# Shaping a nanobody against a hemerythrin domain

The target is a bacterial hemerythrin domain-containing protein, possibly just one domain of it. The binding site is mostly helical and mixes charged side chains with a hydrophobic patch.

Target sequence: MKRERYLRDLSSEHHQALGLAREISTRVAEAVNFPALCDRVRSVFTTELTPHFVFEEQVILPELARLGESELVARTLKEHRQLRELVARLDENSALDEFAQLLKAHVRFEERTLFAVCQERFDAQAIAAIEKRSTQN

Starting nanobody: QVQLQESGGGLVQAGGSLRLSCAVSGITFSNYSMYWYRQAPGKQRELVAIIYTFGGTFYADSAKGRFTISRDNTKNTVYLQMDNLKPEDTAVYYCNARRYGGNYWGQGTQVTVSS

The predicted pose of the binder on its target:
């Protein structure tokens, strides 16, 4: 089963996020230009990941919660919080590597588990409501 | 050849309105999420708004309640309606089209809001 239209943009963003995680891991291993990498990760987080998390939190997760998927919702929110906390302290030892590892694991969880449940559980009415939603930070 | 052309910028007094347009050619427009960014002199480029392929939207905090993003897939055009403009909205505004395997930018249109 492949992504439905309402998840397709989010899955495209997941692919970009995996690219960022790989870039971080490579550059951390090279131990070069650490401050510039931190600045780049903060910029991508603010401009690309934050809108992604906000859409999930304000649109996707409330529908899953209404359907009783409270454990998936709680895990998603926890991992979003952890990623936000890591971004806030990227200057500390290991935080970049921890961020890359968690981001990769989180994307895999969303693609393999969270989105599969969305596609199984969401009906046409829920999808139509999702397509009309406006989000904000 | 992919082309994104912004228009509708200009000089406006604070409290006024502008409507930006970005006409897109060379891609299947309906498959791309459309973004508006802005960049003021000496500042980092910042996200303003997103409209996804399915119609959902996102607004940055600075745009909340004042700006509205929309798209017309029959005209291959994304719009940014900007109301109640403030001097801090002065910037070059860029449209951006994204999907996996494609990321294209316009050249920008200047918006200047006088106090």
């Amino acid at each position: 089963m492949k992504r439905e239209r309402y998840l397709r943009d989010l899955s495209s963003e997941h692919h970009q996020a995996l690219g960022l995680a790989r870039e971080i891991s490579t550059r951390v291993a090279e131990a070069v230009n650490f401050p510039a990498l931190c600045d780049r990760v903060r910029s991508v987080f603010t401009t690309e990941l934050t809108p992604h998390f906000v859409f999930e939190e304000q649109v996707i997760l409330p529908e899953l919660a209404r359907l009783g998927e409270s454990e998936l919702v709680a895990r998603t929110l926890k991992e979003h919080r952890q990623l936000r906390e890591l971004v806030a302290r990227l200057d500390e030892n290991s935080a970049l590597d921890e961020f890359a590892q968690l981001l990769k694991a989180h994307v895999r969880f969303e693609e393999r588990t969270l989105f599969a449940v969305c596609q199984e559980r969401f009906d046409a009415q829920a999808i139509a409501a999702i397509e009309k939603r406006s989000t904000q930070n | 050849q992919v082309q994104l052309q912004e228009s509708g910028g200009g000089l406006v007094q604070a409290g006024g309105s502008l409507r930006l347009s970005c006409a897109v050619s060379g891609i299947t427009f309906s498959n791309y999420s459309m973004y508006w960014y802005r960049q003021a002199p000496g500042k980092q480029r910042e996200l303003v708004a997103i409209i996804y392929t399915f119609g959902g939207t996102f607004y940055a905090d600075s745009a909340k309640g004042r700006f509205t993003i929309s798209r017309d897939n029959t005209k291959n055009t994304v719009y940014l309606q900007m109301d109640n403009l403030k001097p801090e909205d002065t910037a070059v505004y860029y449209c951006n089209a994204r999907r996996y395997g494609g990321n294209y930018w316009g050249q920008g249109t200047q918006v200047t809001v006088s106090s």

Residues are numbered sequentially along each chain, without an antibody numbering scheme. All structures are computed, and every change in binding reflects a model's assessment of the predicted interface, not a measurement.

At the outset, the binder's Ser33 and Thr53 hydrogen-bond to the target's Asp9, while its Arg98 forms a salt bridge with the target's Glu48. The binder's Phe54 and Phe58 rest against the target's Phe55 and Pro51, respectively. This design is the current lead until another outranks it.

## The binder's three CDR loops

What happens when the binder's CDR2 takes Tyr52 to His, Gly56 to Ser and Tyr59 to Gln?

Result: Predicted affinity falls sharply. Tyr52 had packed against the target's Asp9, Gly56 had grazed Glu131 and Arg133, and Tyr59 had paired its backbone with Thr135 and Asn137. The variant cannot be placed with confidence, and the loss cannot be assigned to any one mutation.

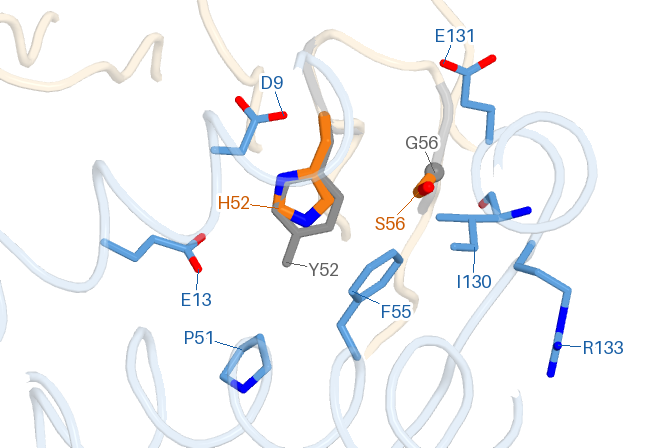
Tyr52 to His and Gly56 to Ser are overlaid on the earlier pose, with old side chains gray, new ones orange and target residues, including Asp9 and Glu131, blue. Here and below, any dashes link polar atoms that lie close in one sampled model; a bond that most other predictions lack is treated as absent in the text.

How does the binder fare with Arg99 to Gly in CDR3?

Result: It ranks far lower, with no reliable pose. Arg99 had only brushed the target's Ser12 and Gln16, so its contacts do not explain the drop.

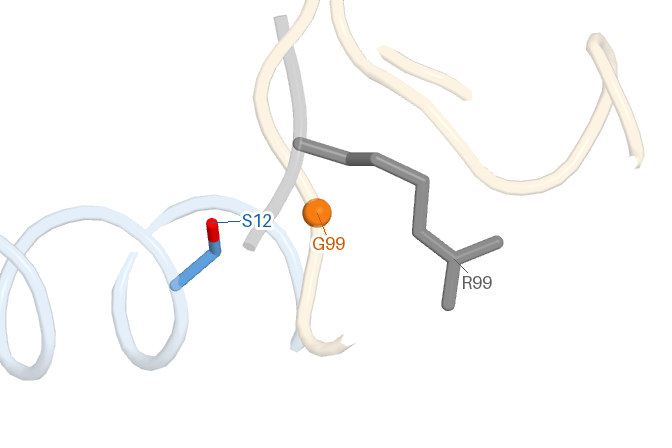
Arg99 to Gly is shown beside the target's Ser12.

What if Arg99 to Gly comes with Asn31 to Asp in CDR1 and Thr53 to Ser in CDR2?

Result: This design is expected to be a much stronger binder and becomes the current lead, carrying all three mutations forward. Asp31 lightly touches the target's Arg8 and Asp9, where Asn31 had no steady contact. Ser53 keeps the hydrogen bonds to Asp9, but not threonine's packing there or its bond to Arg5. Gly99 grazes Ser12, while the binder's Tyr100 leaves the target's His15 and gains a hydrogen bond to the Ser12 backbone. No single mutation earns the credit, but the effect of Gly99 evidently depends on its company.

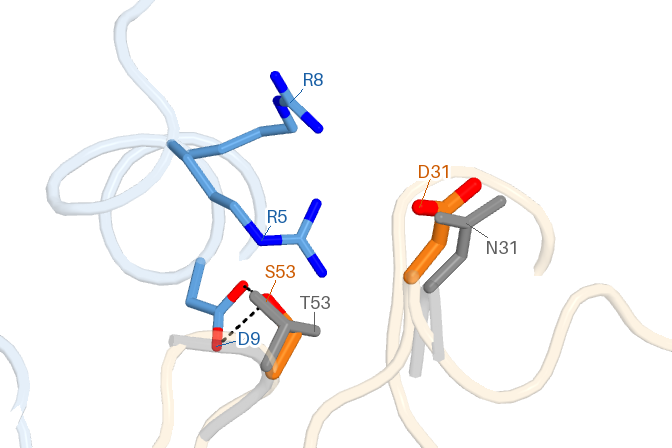
Thr53 to Ser and Asn31 to Asp appear with the target's Arg5, Arg8 and Asp9.

## Around the target's Asp9

What do Tyr52 to Trp, Ser53 to Val and Phe54 to Asn do to the tip of CDR2?

Result: The design ranks far below the current lead, and its placement is uncertain. Tyr52 had packed on the target's Asp9 and Phe55, Ser53 had bonded to Asp9, and Phe54 had contacted Arg5, Tyr6, Asp9, Phe55 and Glu131. The added bulk, the missing hydroxyl or the lost phenyl ring could each be responsible.

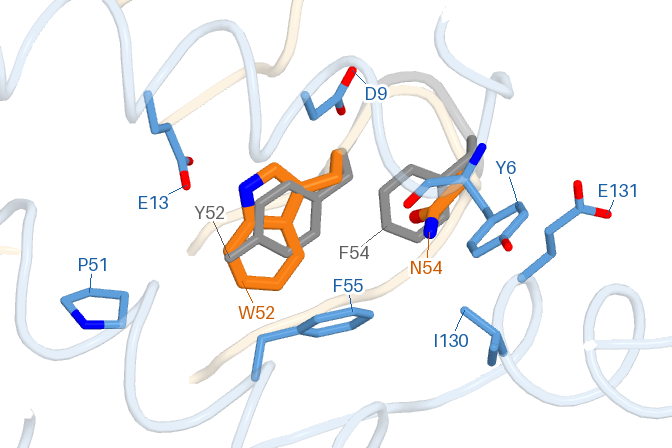
Phe54 to Asn and Tyr52 to Trp are laid onto the earlier pose near the target's Tyr6, Asp9 and Phe55.

What follows from Ser53 to Arg alone?

Result: Predicted affinity drops steeply, and no dependable pose emerges. Arginine might seem a natural partner for the target's Asp9, but serine already bonds to it at close range. A long side chain probably cannot fit that geometry.

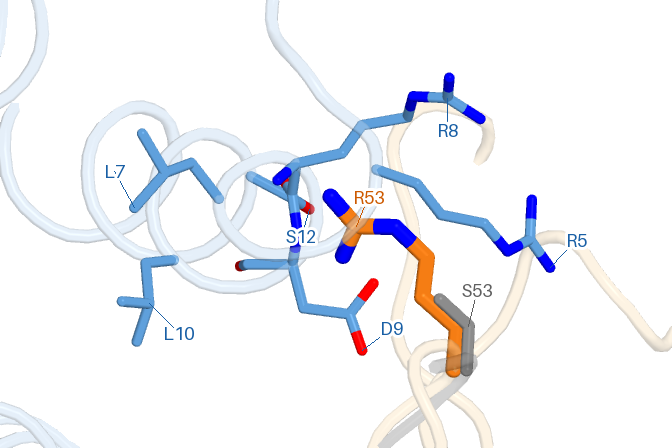
Ser53 to Arg is overlaid on the earlier pose beside the target's Arg5, Arg8 and Asp9.

How does a binder with Ser33 to Arg, Phe54 to Leu and Arg98 to Phe compare?

Result: It is expected to bind much more weakly, and its pose is unresolved. The mutations replace a hydrogen-bond partner of the target's Asp9, an aromatic ring against Tyr6 and Phe55, and the charge that paired with Glu48. Their separate costs are unknown.

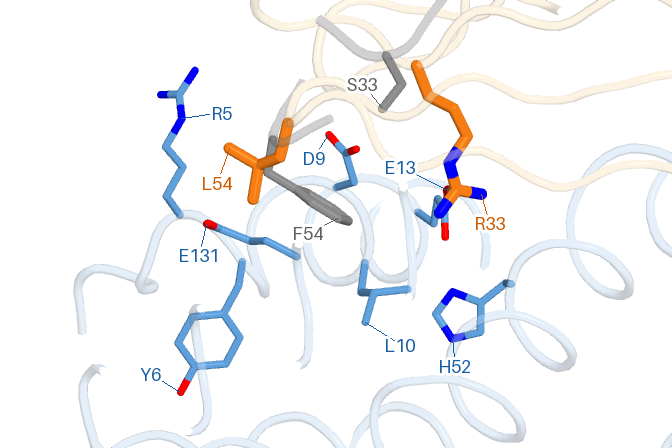
Phe54 to Leu and Ser33 to Arg are shown with the target's Tyr6, Asp9 and Glu13.

## Along CDR2 and across to CDR3

What is the effect of Tyr59 to His, at the far end of CDR2?

Result: The design ranks lower. Tyr59 had made a backbone-to-backbone hydrogen bond with the target's Thr135, whereas His59 merely skims Ser134 and Asn137. The side chain may help position the backbone for that bond.

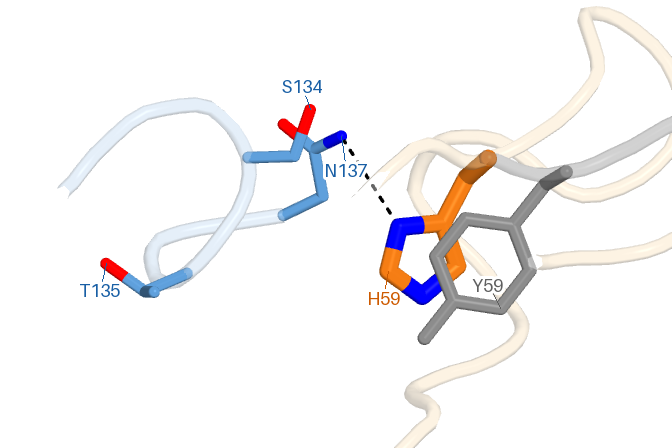
Tyr59 to His appears beside the target's Ser134, Thr135 and Asn137.

Where does Ser53 to Gln leave the binder?

Result: Predicted affinity is far lower, with no trustworthy pose. Glutamine can donate hydrogen bonds, as serine does to the target's Asp9, but its amide sits farther from the backbone. Polarity alone seems insufficient here.

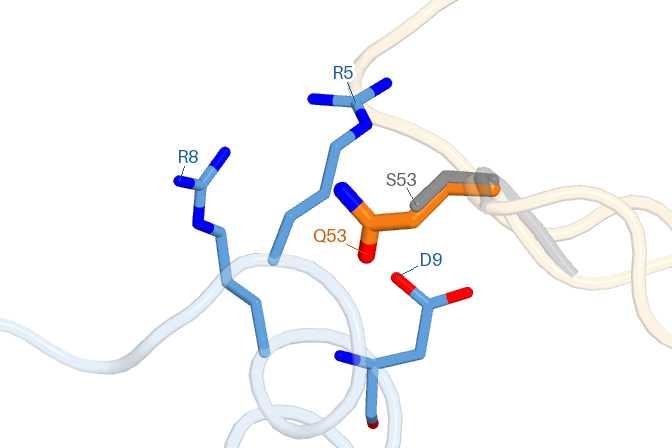
Ser53 to Gln is laid onto the earlier pose near the target's Arg5, Arg8 and Asp9.

What comes of Gly55 to Ser in the binder's CDR2?

Result: The ranking falls a long way. Both residues only graze the target's Glu131, so contacts offer no explanation. Glycine may permit a backbone turn that serine strains.

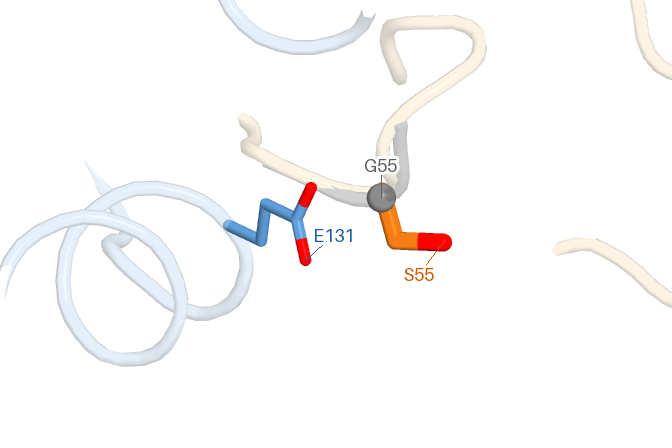
Gly55 to Ser is shown next to the target's Glu131.

How do Ser53 to Thr, Arg98 to Lys and Gly101 to Phe act together?

Result: A much weaker binder is predicted. Thr53 regains its original contacts with the target's Arg5 and Asp9. Lys98 still packs against Glu48 but loses the salt bridge, and position 101 makes no steady contact as either residue. The binder's Gly56 also loses its backbone bond to Glu131, and Tyr100 trades its side-chain bond to Ser12 for packing on His15. The lost bonds plausibly matter, though no mutation is isolated.

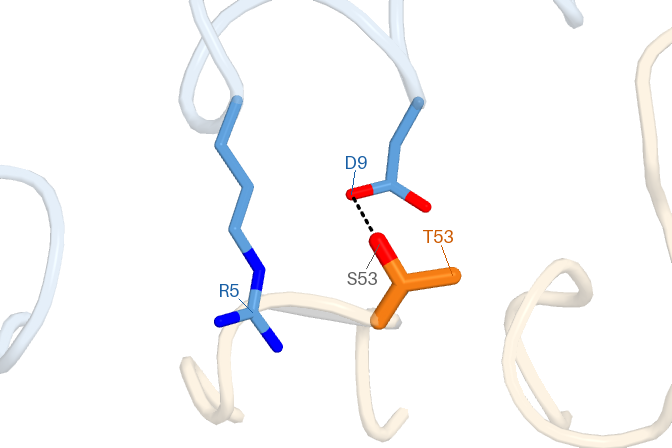
Ser53 to Thr appears with the target's Arg5 and Asp9.

## CDR2 and the face around the target's Phe55

What does Gly56 to Ser do by itself?

Result: Predicted affinity is essentially unchanged, so the current lead stays. Ser56 retains glycine's backbone hydrogen bond with the target's Glu131 and adds packing on Phe55. There appears to be room for a side chain here.

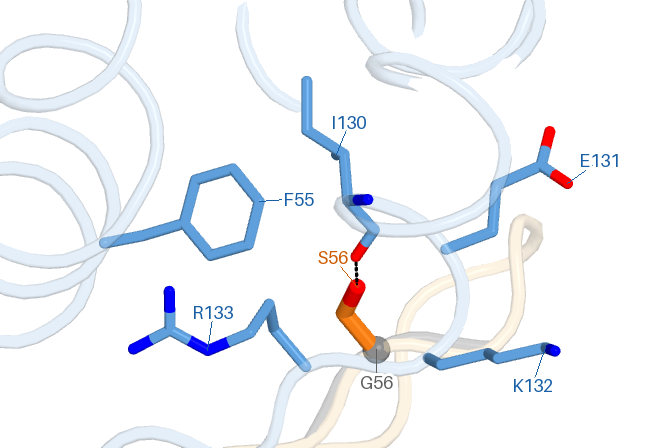
Gly56 to Ser is shown near the target's Phe55 and Glu131.

What about Asp31 to Val, Phe54 to His and Gly56 to Tyr?

Result: This design ranks much lower and lacks a convincing pose. Asp31 had lightly touched the target's Arg8 and Asp9, Phe54 had packed among Tyr6, Phe55 and their neighbors, and Gly56 had bonded to Glu131. A more polar ring at 54 may suit that pocket poorly, but the other mutations could also contribute.

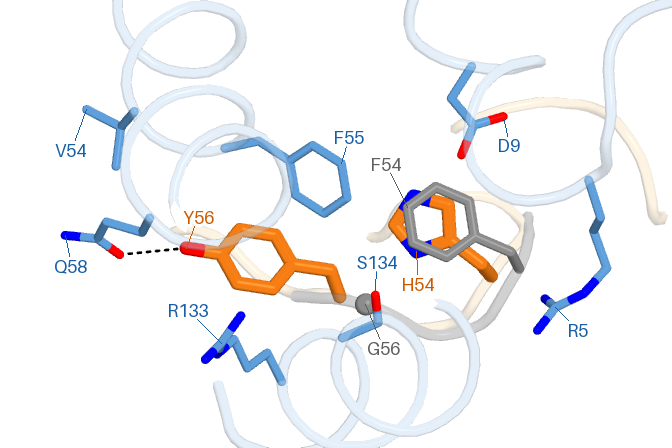
Phe54 to His and Gly56 to Tyr appear with the target's Asp9, Val54, Phe55 and Gln58.

How does the interface respond to Phe58 to Leu?

Result: The design ranks about level with the current lead and is not carried forward. Phe58 had packed on the target's Pro51, Val54 and Thr135 through Asn137, while Leu58 settles on Val54 and Phe55. The binder's Tyr37 and Thr57 gain hydrogen bonds, Gly56 loses one, and Phe54 exchanges Asp9 and Glu131 for Ser134. These changes seem to balance out.

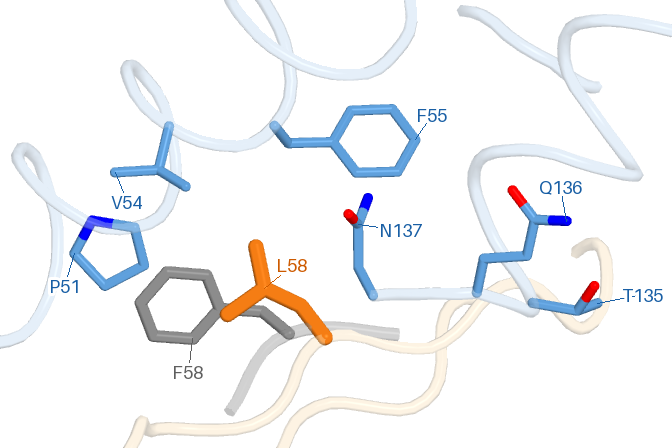
Phe58 to Leu is shown with the target's Pro51, Val54 and Phe55.

What happens with Ser53 to His?

Result: Expected affinity falls heavily, and the binder cannot be reliably positioned. As with arginine and glutamine, the larger side chain probably disrupts serine's close hydrogen bonding to the target's Asp9.

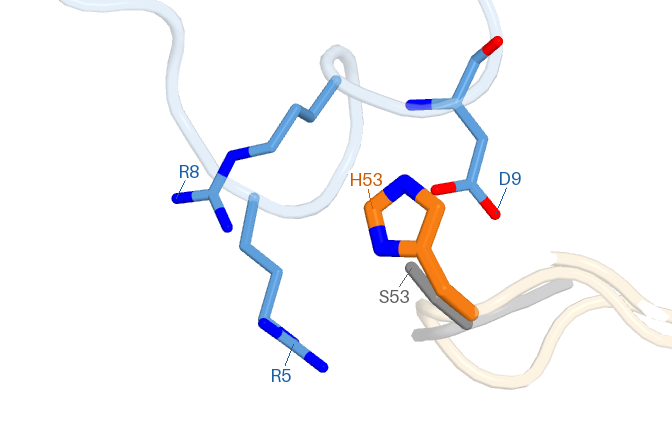
Ser53 to His is overlaid on the earlier pose beside the target's Arg5, Arg8 and Asp9.

What does Gly56 to Phe do?

Result: Predicted affinity rises sharply, making this design the current lead. In place of glycine's backbone bond to Glu131, Phe56 packs against the target's Val54, Phe55, Gln58, Val59, Ser134 and Asn137. The pose shifts, and the binder's Tyr52 now packs on and hydrogen-bonds to Glu13. Phe54 swaps packing on Asp9 for a backbone bond to it, while Thr57 loses its bonds to Arg133 and Ser134. The ring probably covers a hydrophobic surface that serine is too small to fill. Tyrosine was tried here only alongside other mutations, so its own effect is unknown.

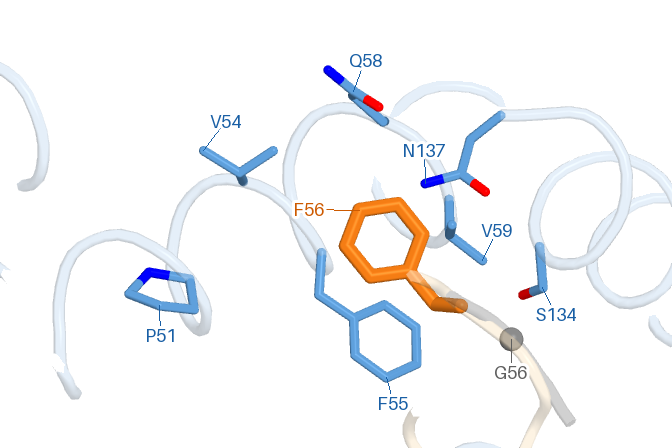
Gly56 to Phe appears with the target's Val54, Phe55, Gln58 and Val59.

## The whole interface

The best design carries Asn31 to Asp, Thr53 to Ser, Gly56 to Phe and Arg99 to Gly. It ranks far above the start, and its interface is predicted with confidence.

Final nanobody: QVQLQESGGGLVQAGGSLRLSCAVSGITFSDYSMYWYRQAPGKQRELVAIIYSFGFTFYADSAKGRFTISRDNTKNTVYLQMDNLKPEDTAVYYCNARGYGGNYWGQGTQVTVSS

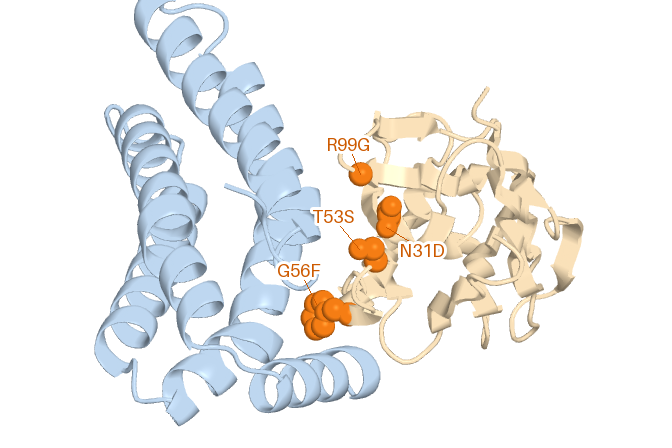
The final complex has the target in pale blue, the binder in pale orange and the mutated side chains as orange spheres.

The predictions favor small hydroxyl side chains at binder positions 33 and 53 to engage the target's Asp9, with Tyr35 and Tyr52 bonding to Glu13. They favor phenylalanine at 54 and 56 around the target's Phe55, while position 58 accepts either phenylalanine or leucine. The binder's Arg98 supplies the salt bridge to Glu48, although it and Phe54 were only ever changed in combinations.

The predictions argue against large side chains at 53, serine at 55 and histidine at 59. Glycine at 99 is favored only as part of the set with Asp31 and Ser53.